# Side-chain preferences of a minibinder against a bacterial gamma carbonic anhydrase family protein

A histidine flanked by two aromatic rings of the binder marks the site on the target, a bacterial gamma carbonic anhydrase family protein. It projects from a helix that also offers alanine and valine surfaces, with two lysines on a nearby strand.

Target sequence: MIISYNGKVPRIGPNVFVAPNATLIGDVIIEEGASIWFGVVLRADQNQIIVRAGANIQDNSVLHTNEEDGPTEVGPDATIGHAVTMEGCRIGRNAVIGMNAVVLGGAEVGEGAMVAAGSVVGARFKVPDGHLAAGVPAVVKKPLSGAALEAVEVSAAHYHHLRDQYLGEGVGRPE

Starting binder sequence: GRAEVLRLRRERDAAFGLFQLFMDLDAAWDDSGLKDPRVDRQLEELLRAFVSLYRSILARVAEAEAADAEERRRQ

The 75-residue minibinder meets this site with two helices. All mutations are in the binder, and all residues numbered above 100 belong to the target. Every structure and binding effect described here is computed rather than measured. Each trial is compared with the template, the best design up to that point.

## 1. Leu58Met

Leu58, on binder helix 2, rests against the target's His161. With methionine in its place, the design ranks about the same, and the template is kept. Methionine reaches the same histidine, so the two nonpolar chains appear to do equivalent work.

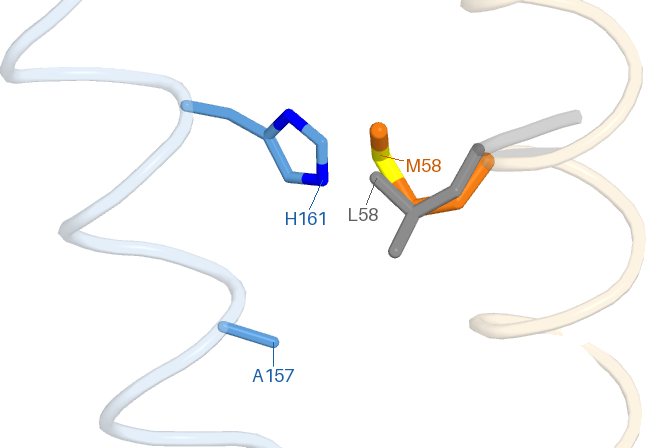
Leu58Met is shown with the old side chain in gray, the new one in orange, and target residues Ala157 and His161 in blue. In every panel, a dashed line is a polar contact in that particular model; a bond that most other predictions lack is treated as absent in the text.

## 2. Phe16Ala

Phe16, on helix 1, lies across the target's Val154, Ser155 and His158. Cutting it back to alanine ranks worse. The variant cannot be placed reliably on the target, so its contacts are unknown, but a methyl group probably covers too little of the surface under the ring.

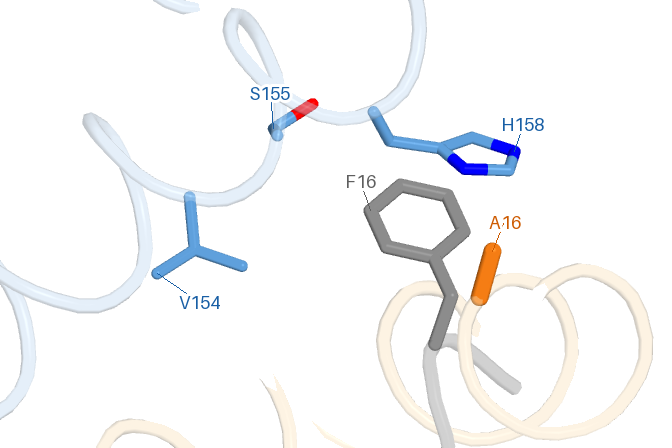
Phe16Ala appears beside target residues Val154, Ser155 and His158.

## 3. Arg7Glu

This mutation reverses the charge of Arg7, a helix 1 residue with no lasting contact to the target. The ranking is essentially unchanged, and arginine stays. Glutamate also remains clear of the interface, which likely explains the tolerance.

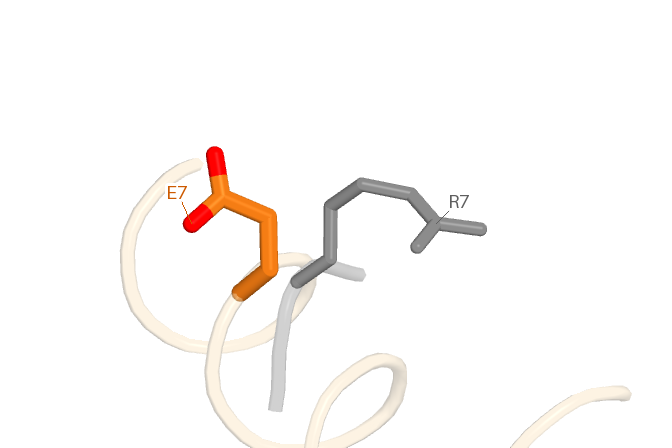
Arg7Glu is shown with no target residue near enough to draw.

## 4. Leu58Gln

Leu58, the neighbor of target His161, becomes a polar glutamine. The variant ranks higher and becomes the template. Gln58 lies against the same histidine, so the contacts alone do not explain the gain. An amide may suit this polar neighborhood better than either leucine or methionine does.

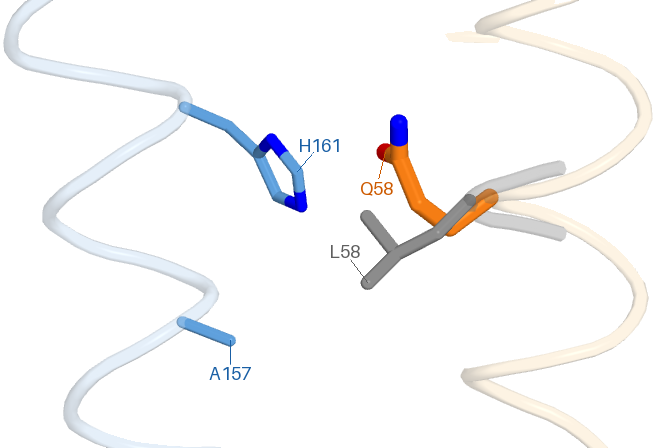
Leu58Gln is drawn with the target's Ala157 and His161.

## 5. Arg9Asn

Arg9, on helix 1, leans on the target's Gln165. Substituting asparagine ranks lower. Asn9 only grazes Gln165, and binder Arg12 loses its hydrogen bond to that residue. Arg12 now touches His161 and Gln58 hydrogen-bonds to it, but these additions apparently fail to offset the reduced contact with Gln165.

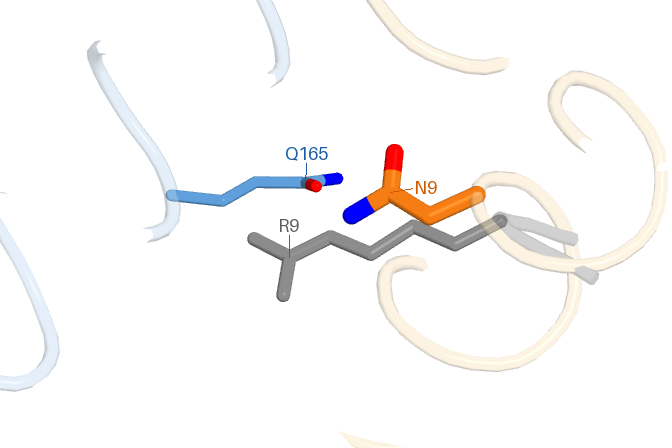
Arg9Asn is shown next to target Gln165.

## 6. Arg12Asn

Arg12, on helix 1, hydrogen-bonds to the target's Gln165. With asparagine here, the design ranks far worse. Asn12 merely brushes His158 and His161 and seems too short to reach Gln165. Binder Arg9 picks up a hydrogen bond to that glutamine without rescuing the design.

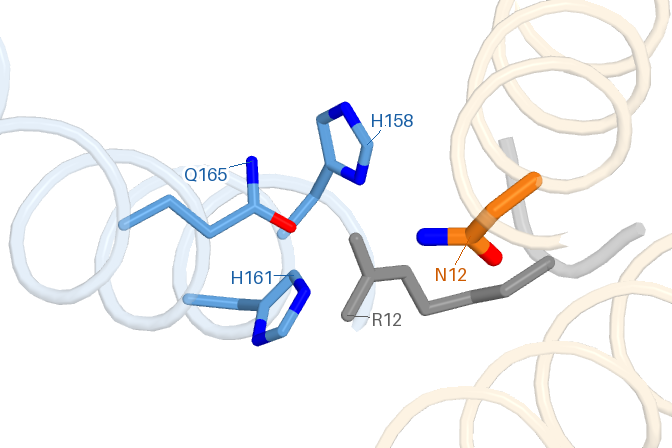
Arg12Asn appears with target residues His158, His161 and Gln165.

## 7. Arg9Tyr

Tyrosine replaces Arg9 where it meets target Gln165. This variant ranks level with the template and is not carried forward. The ring preserves the Gln165 contact, and binder Asp31 settles against Lys141. Taken with the asparagine result, this suggests that reach matters more than charge at position 9.

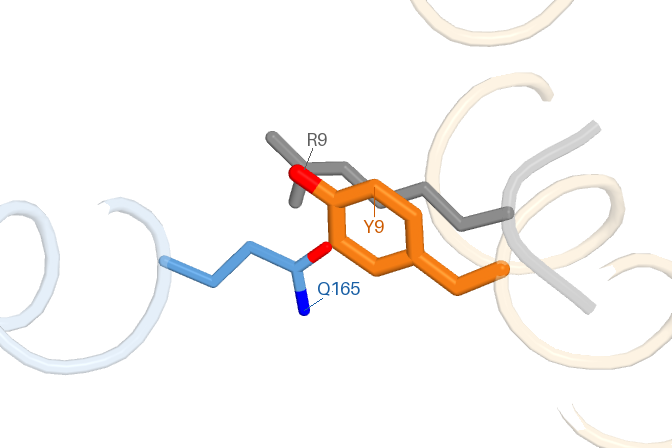
Arg9Tyr is drawn alongside the target's Gln165.

## 8. Val51Leu

Val51, on helix 2, touches the target's Glu150, Ala151 and Val154 in this template. Lengthening it to leucine leaves the rank much as it was, and valine stays. Leu51 keeps Glu150 and Val154 but gives up Ala151, while binder Arg55 loses its salt bridge to Glu153. The extra carbon seems to shift the packing without improving it.

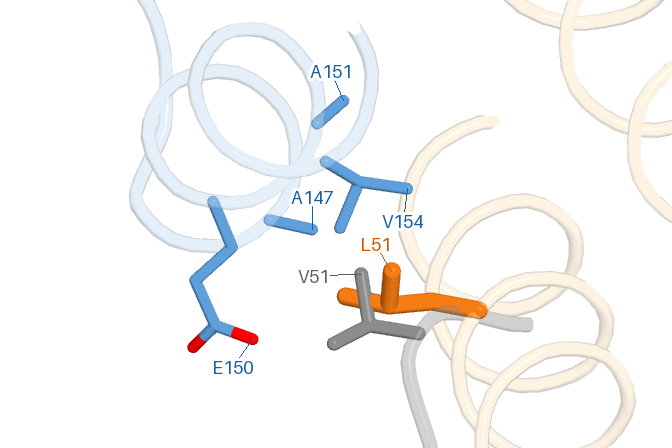
Val51Leu is shown among target residues Ala147, Glu150, Ala151 and Val154.

## 9. Asp30Ala

Asp30, on helix 1, lies against the target's Lys142 and forms a salt bridge with it. The alanine variant ranks better, and the mutation joins Leu58Gln in the template.

Ala30 still touches Lys142, though without the charge pair. Elsewhere, binder Asp31 gains packing against Lys141, and the salt bridge from Arg55 to Glu153 disappears. Binder Asp26 can also pair with Lys142, so a second carboxylate may cost more in desolvation and repulsion than it returns. Alanine's preference for helices may help too.

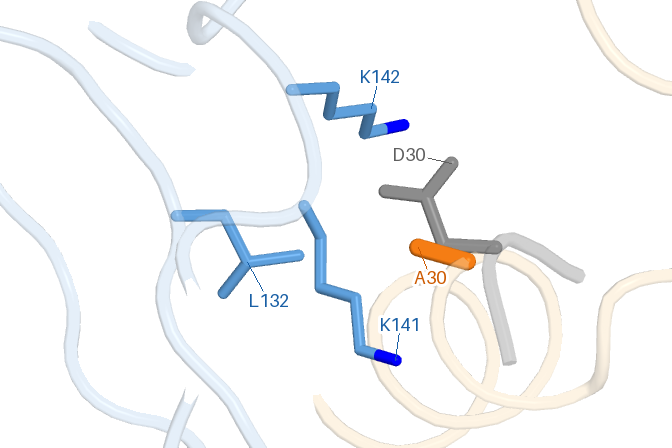
Asp30Ala appears near the target's Leu132, Lys141 and Lys142.

## 10. Val51Leu

The leucine substitution recurs on the Ala30 template, where Val51 contacts target Ala151 and Val154. Again it ranks about the same and is set aside. Leu51 trades Ala151 for Glu150, and binder Glu44 gains hydrogen bonds to Ser145 and the backbone of Ala147. Either branched side chain seems adequate here.

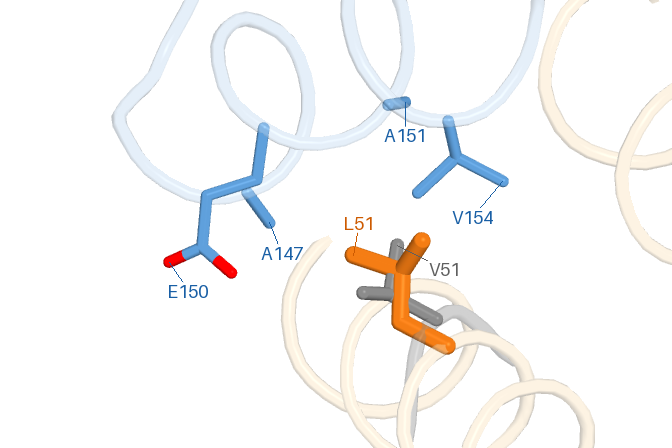
Val51Leu is drawn with the target's Ala147, Glu150, Ala151 and Val154.

## 11. Phe19Val

Phe19, on helix 1, covers the target's Ala151 and Val154. Despite its smaller size, valine ranks higher and enters the template. Val19 touches only Ala151, while binder Met23 gains contact with Ala148. The ring may be bulkier than this spot needs, and its removal may let neighboring residues fit the target helix more comfortably.

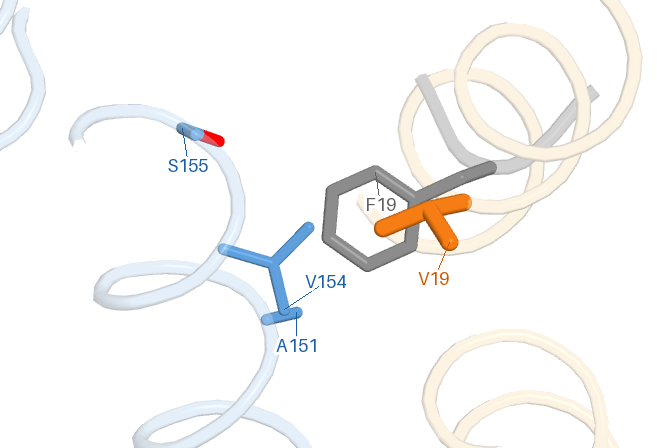
Phe19Val is shown beside target residues Ala151, Val154 and Ser155.

## 12. Arg12Phe

In the current template, Arg12 lies along target His158 and hydrogen-bonds to Gln165. Phenylalanine at this position ranks worse. Its ring meets His158 and His161 but cannot supply that hydrogen bond.

Binder Asp13 and Tyr54 gain hydrogen bonds to His158, the latter to its backbone, and Val19 reaches Val154. However, Arg55 loses its salt bridge to Glu150, and Gln58 parts from His161. Bulk alone appears to be a poor substitute for arginine's polar tip.

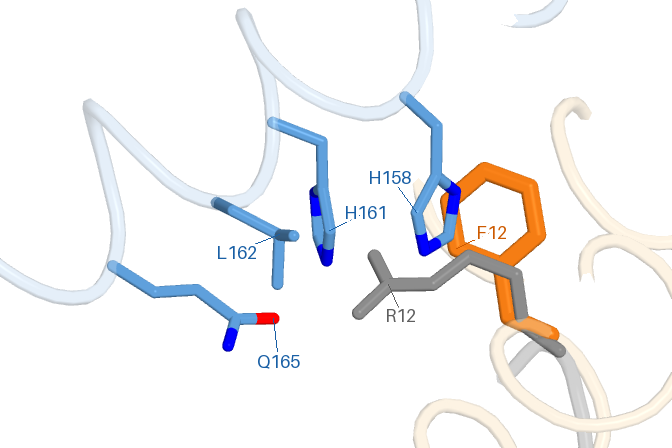
Arg12Phe appears with the target's His158, His161, Leu162 and Gln165.

## 13. Arg48Met

Arg48, on helix 2, makes only glancing contact with target Ala147. Exchanging it for methionine ranks neither clearly higher nor lower, so the template stands. Met48 sits more fully against Ala147, and binder Met23 shifts from Ala148 to Val152. Covering one small methyl group probably adds little.

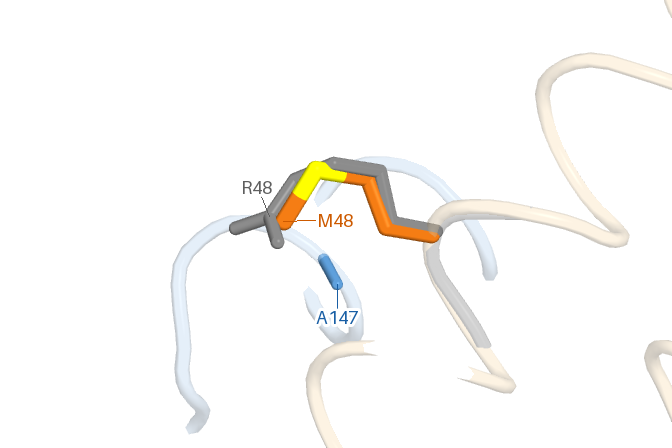
Arg48Met is drawn next to target Ala147.

## 14. Tyr54Trp

Tyr54, on helix 2, contacts the target's Val154 and His158 and hydrogen-bonds to the histidine. The tryptophan variant ranks on a par with the template, which keeps tyrosine. Trp54 preserves these interactions and extends to Ala157 and His161, while binder Val51 gains Val154. Both rings combine packing with a hydrogen bond, which may be all this position needs.

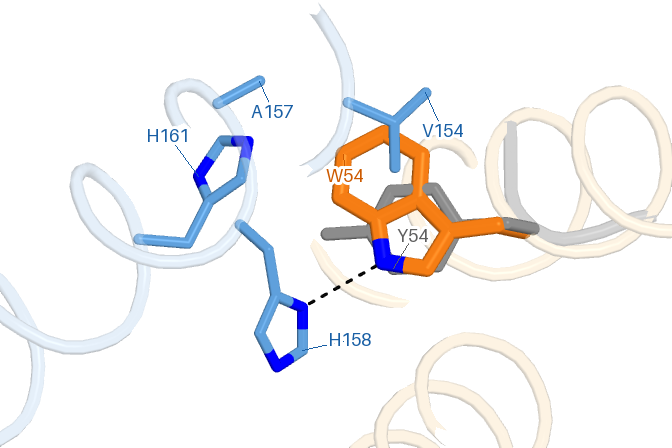
Tyr54Trp is shown with target residues Val154, Ala157, His158 and His161.

## 15. Arg12Ser

Serine replaces Arg12, the partner of target His158 and Gln165. The result ranks lower. Ser12 scarcely reaches His158 and makes no bond to Gln165. Elsewhere in the binder, Asp13 hydrogen-bonds to His158, Ala27 meets Ala116, and Met23 moves from Ala148 to Val152. Serine, asparagine and phenylalanine all lose this position's link to Gln165, a likely common cause of their lower ranks.

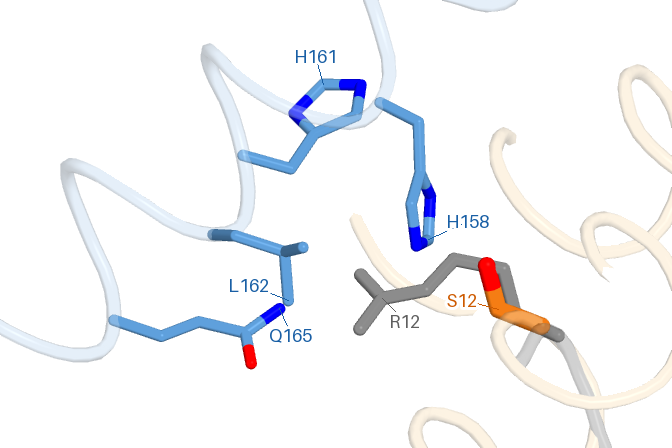
Arg12Ser appears near target residues His158, His161, Leu162 and Gln165.

## 16. Phe16Leu

Phe16, spanning target Val154, Ser155 and His158, is changed to leucine. The design ranks worse than the template. Leu16 retains only His158, although binder Val51 and Arg55 pick up contact with Val154. As with alanine, a smaller nonpolar side chain seems unable to replace the broad aromatic face.

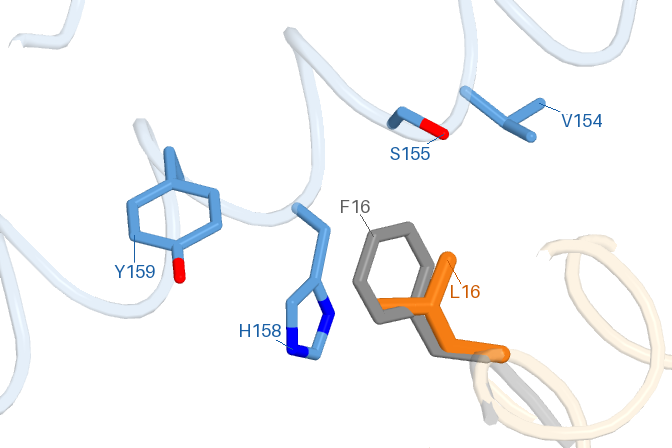
Phe16Leu is drawn with the target's Val154, Ser155, His158 and Tyr159.

## 17. Ala27Gln

Ala27, on helix 1, touches Leu132 in a target strand. Enlarging it to glutamine ranks lower. Gln27 keeps Leu132 and adds Met114 and Ala116, while binder Arg48 gains contact with Ala147 and a salt bridge to Glu150. Binder Asp31, however, loses its packing against Ala134 and Lys141. The amide may be poorly accommodated among nonpolar residues and may nudge this part of the helix away.

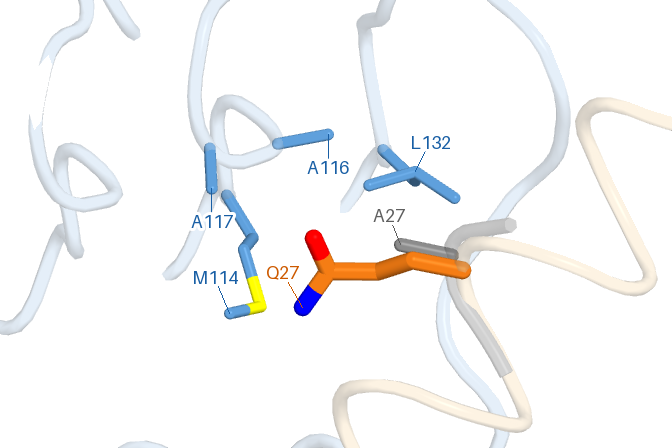
Ala27Gln is shown among target residues Met114, Ala116, Ala117 and Leu132.

## The best design and what the target favors

The best design carries Leu58Gln + Asp30Ala + Phe19Val and ranks far higher than the starting binder. Its interface is predicted with confidence.

Final binder sequence: GRAEVLRLRRERDAAFGLVQLFMDLDAAWADSGLKDPRVDRQLEELLRAFVSLYRSIQARVAEAEAADAEERRRQ

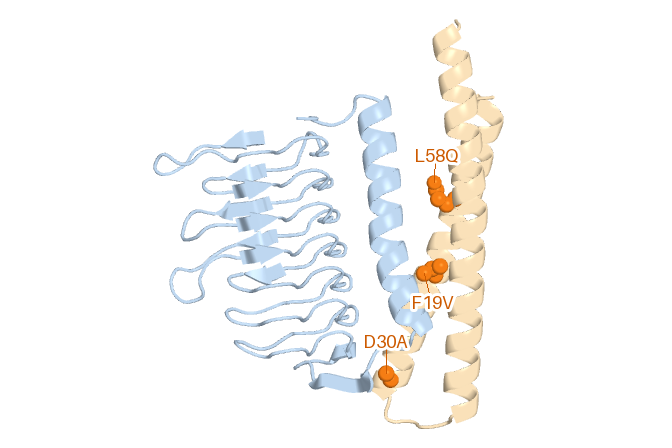
The final complex shows the target in pale blue and the binder in pale orange, with the side chains of Leu58Gln + Asp30Ala + Phe19Val as orange spheres.

The predictions favor a binder anchored on the target helix between Val154 and Gln165. The clearest needs are the ring of Phe16 across Val154, Ser155 and His158, and the long hydrogen-bond donor Arg12 reaching Gln165. Position 9 does well with arginine or tyrosine, both long enough to touch that glutamine. Position 54 accepts tyrosine or tryptophan beside His158, and position 58 prefers glutamine to leucine or methionine beside His161.

Elsewhere the predictions favor compact side chains: valine at 19 against Ala151, alanine at 27 against Leu132, and alanine at 30 beside Lys142. The binder's Met23 and Leu47 add nonpolar contact, and its Arg2, Asp26, Asp31 and Arg55 form salt bridges, although no trial tests these residues directly. Positions 7, 48 and 51 tolerate the substitutions tried.

The changes to avoid, by these predictions, are shrinking Phe16, replacing Arg12 with a short or nonpolar residue, shortening position 9 to asparagine, and putting a larger polar group at 27. Extra contacts or charge pairs do not by themselves improve predicted binding.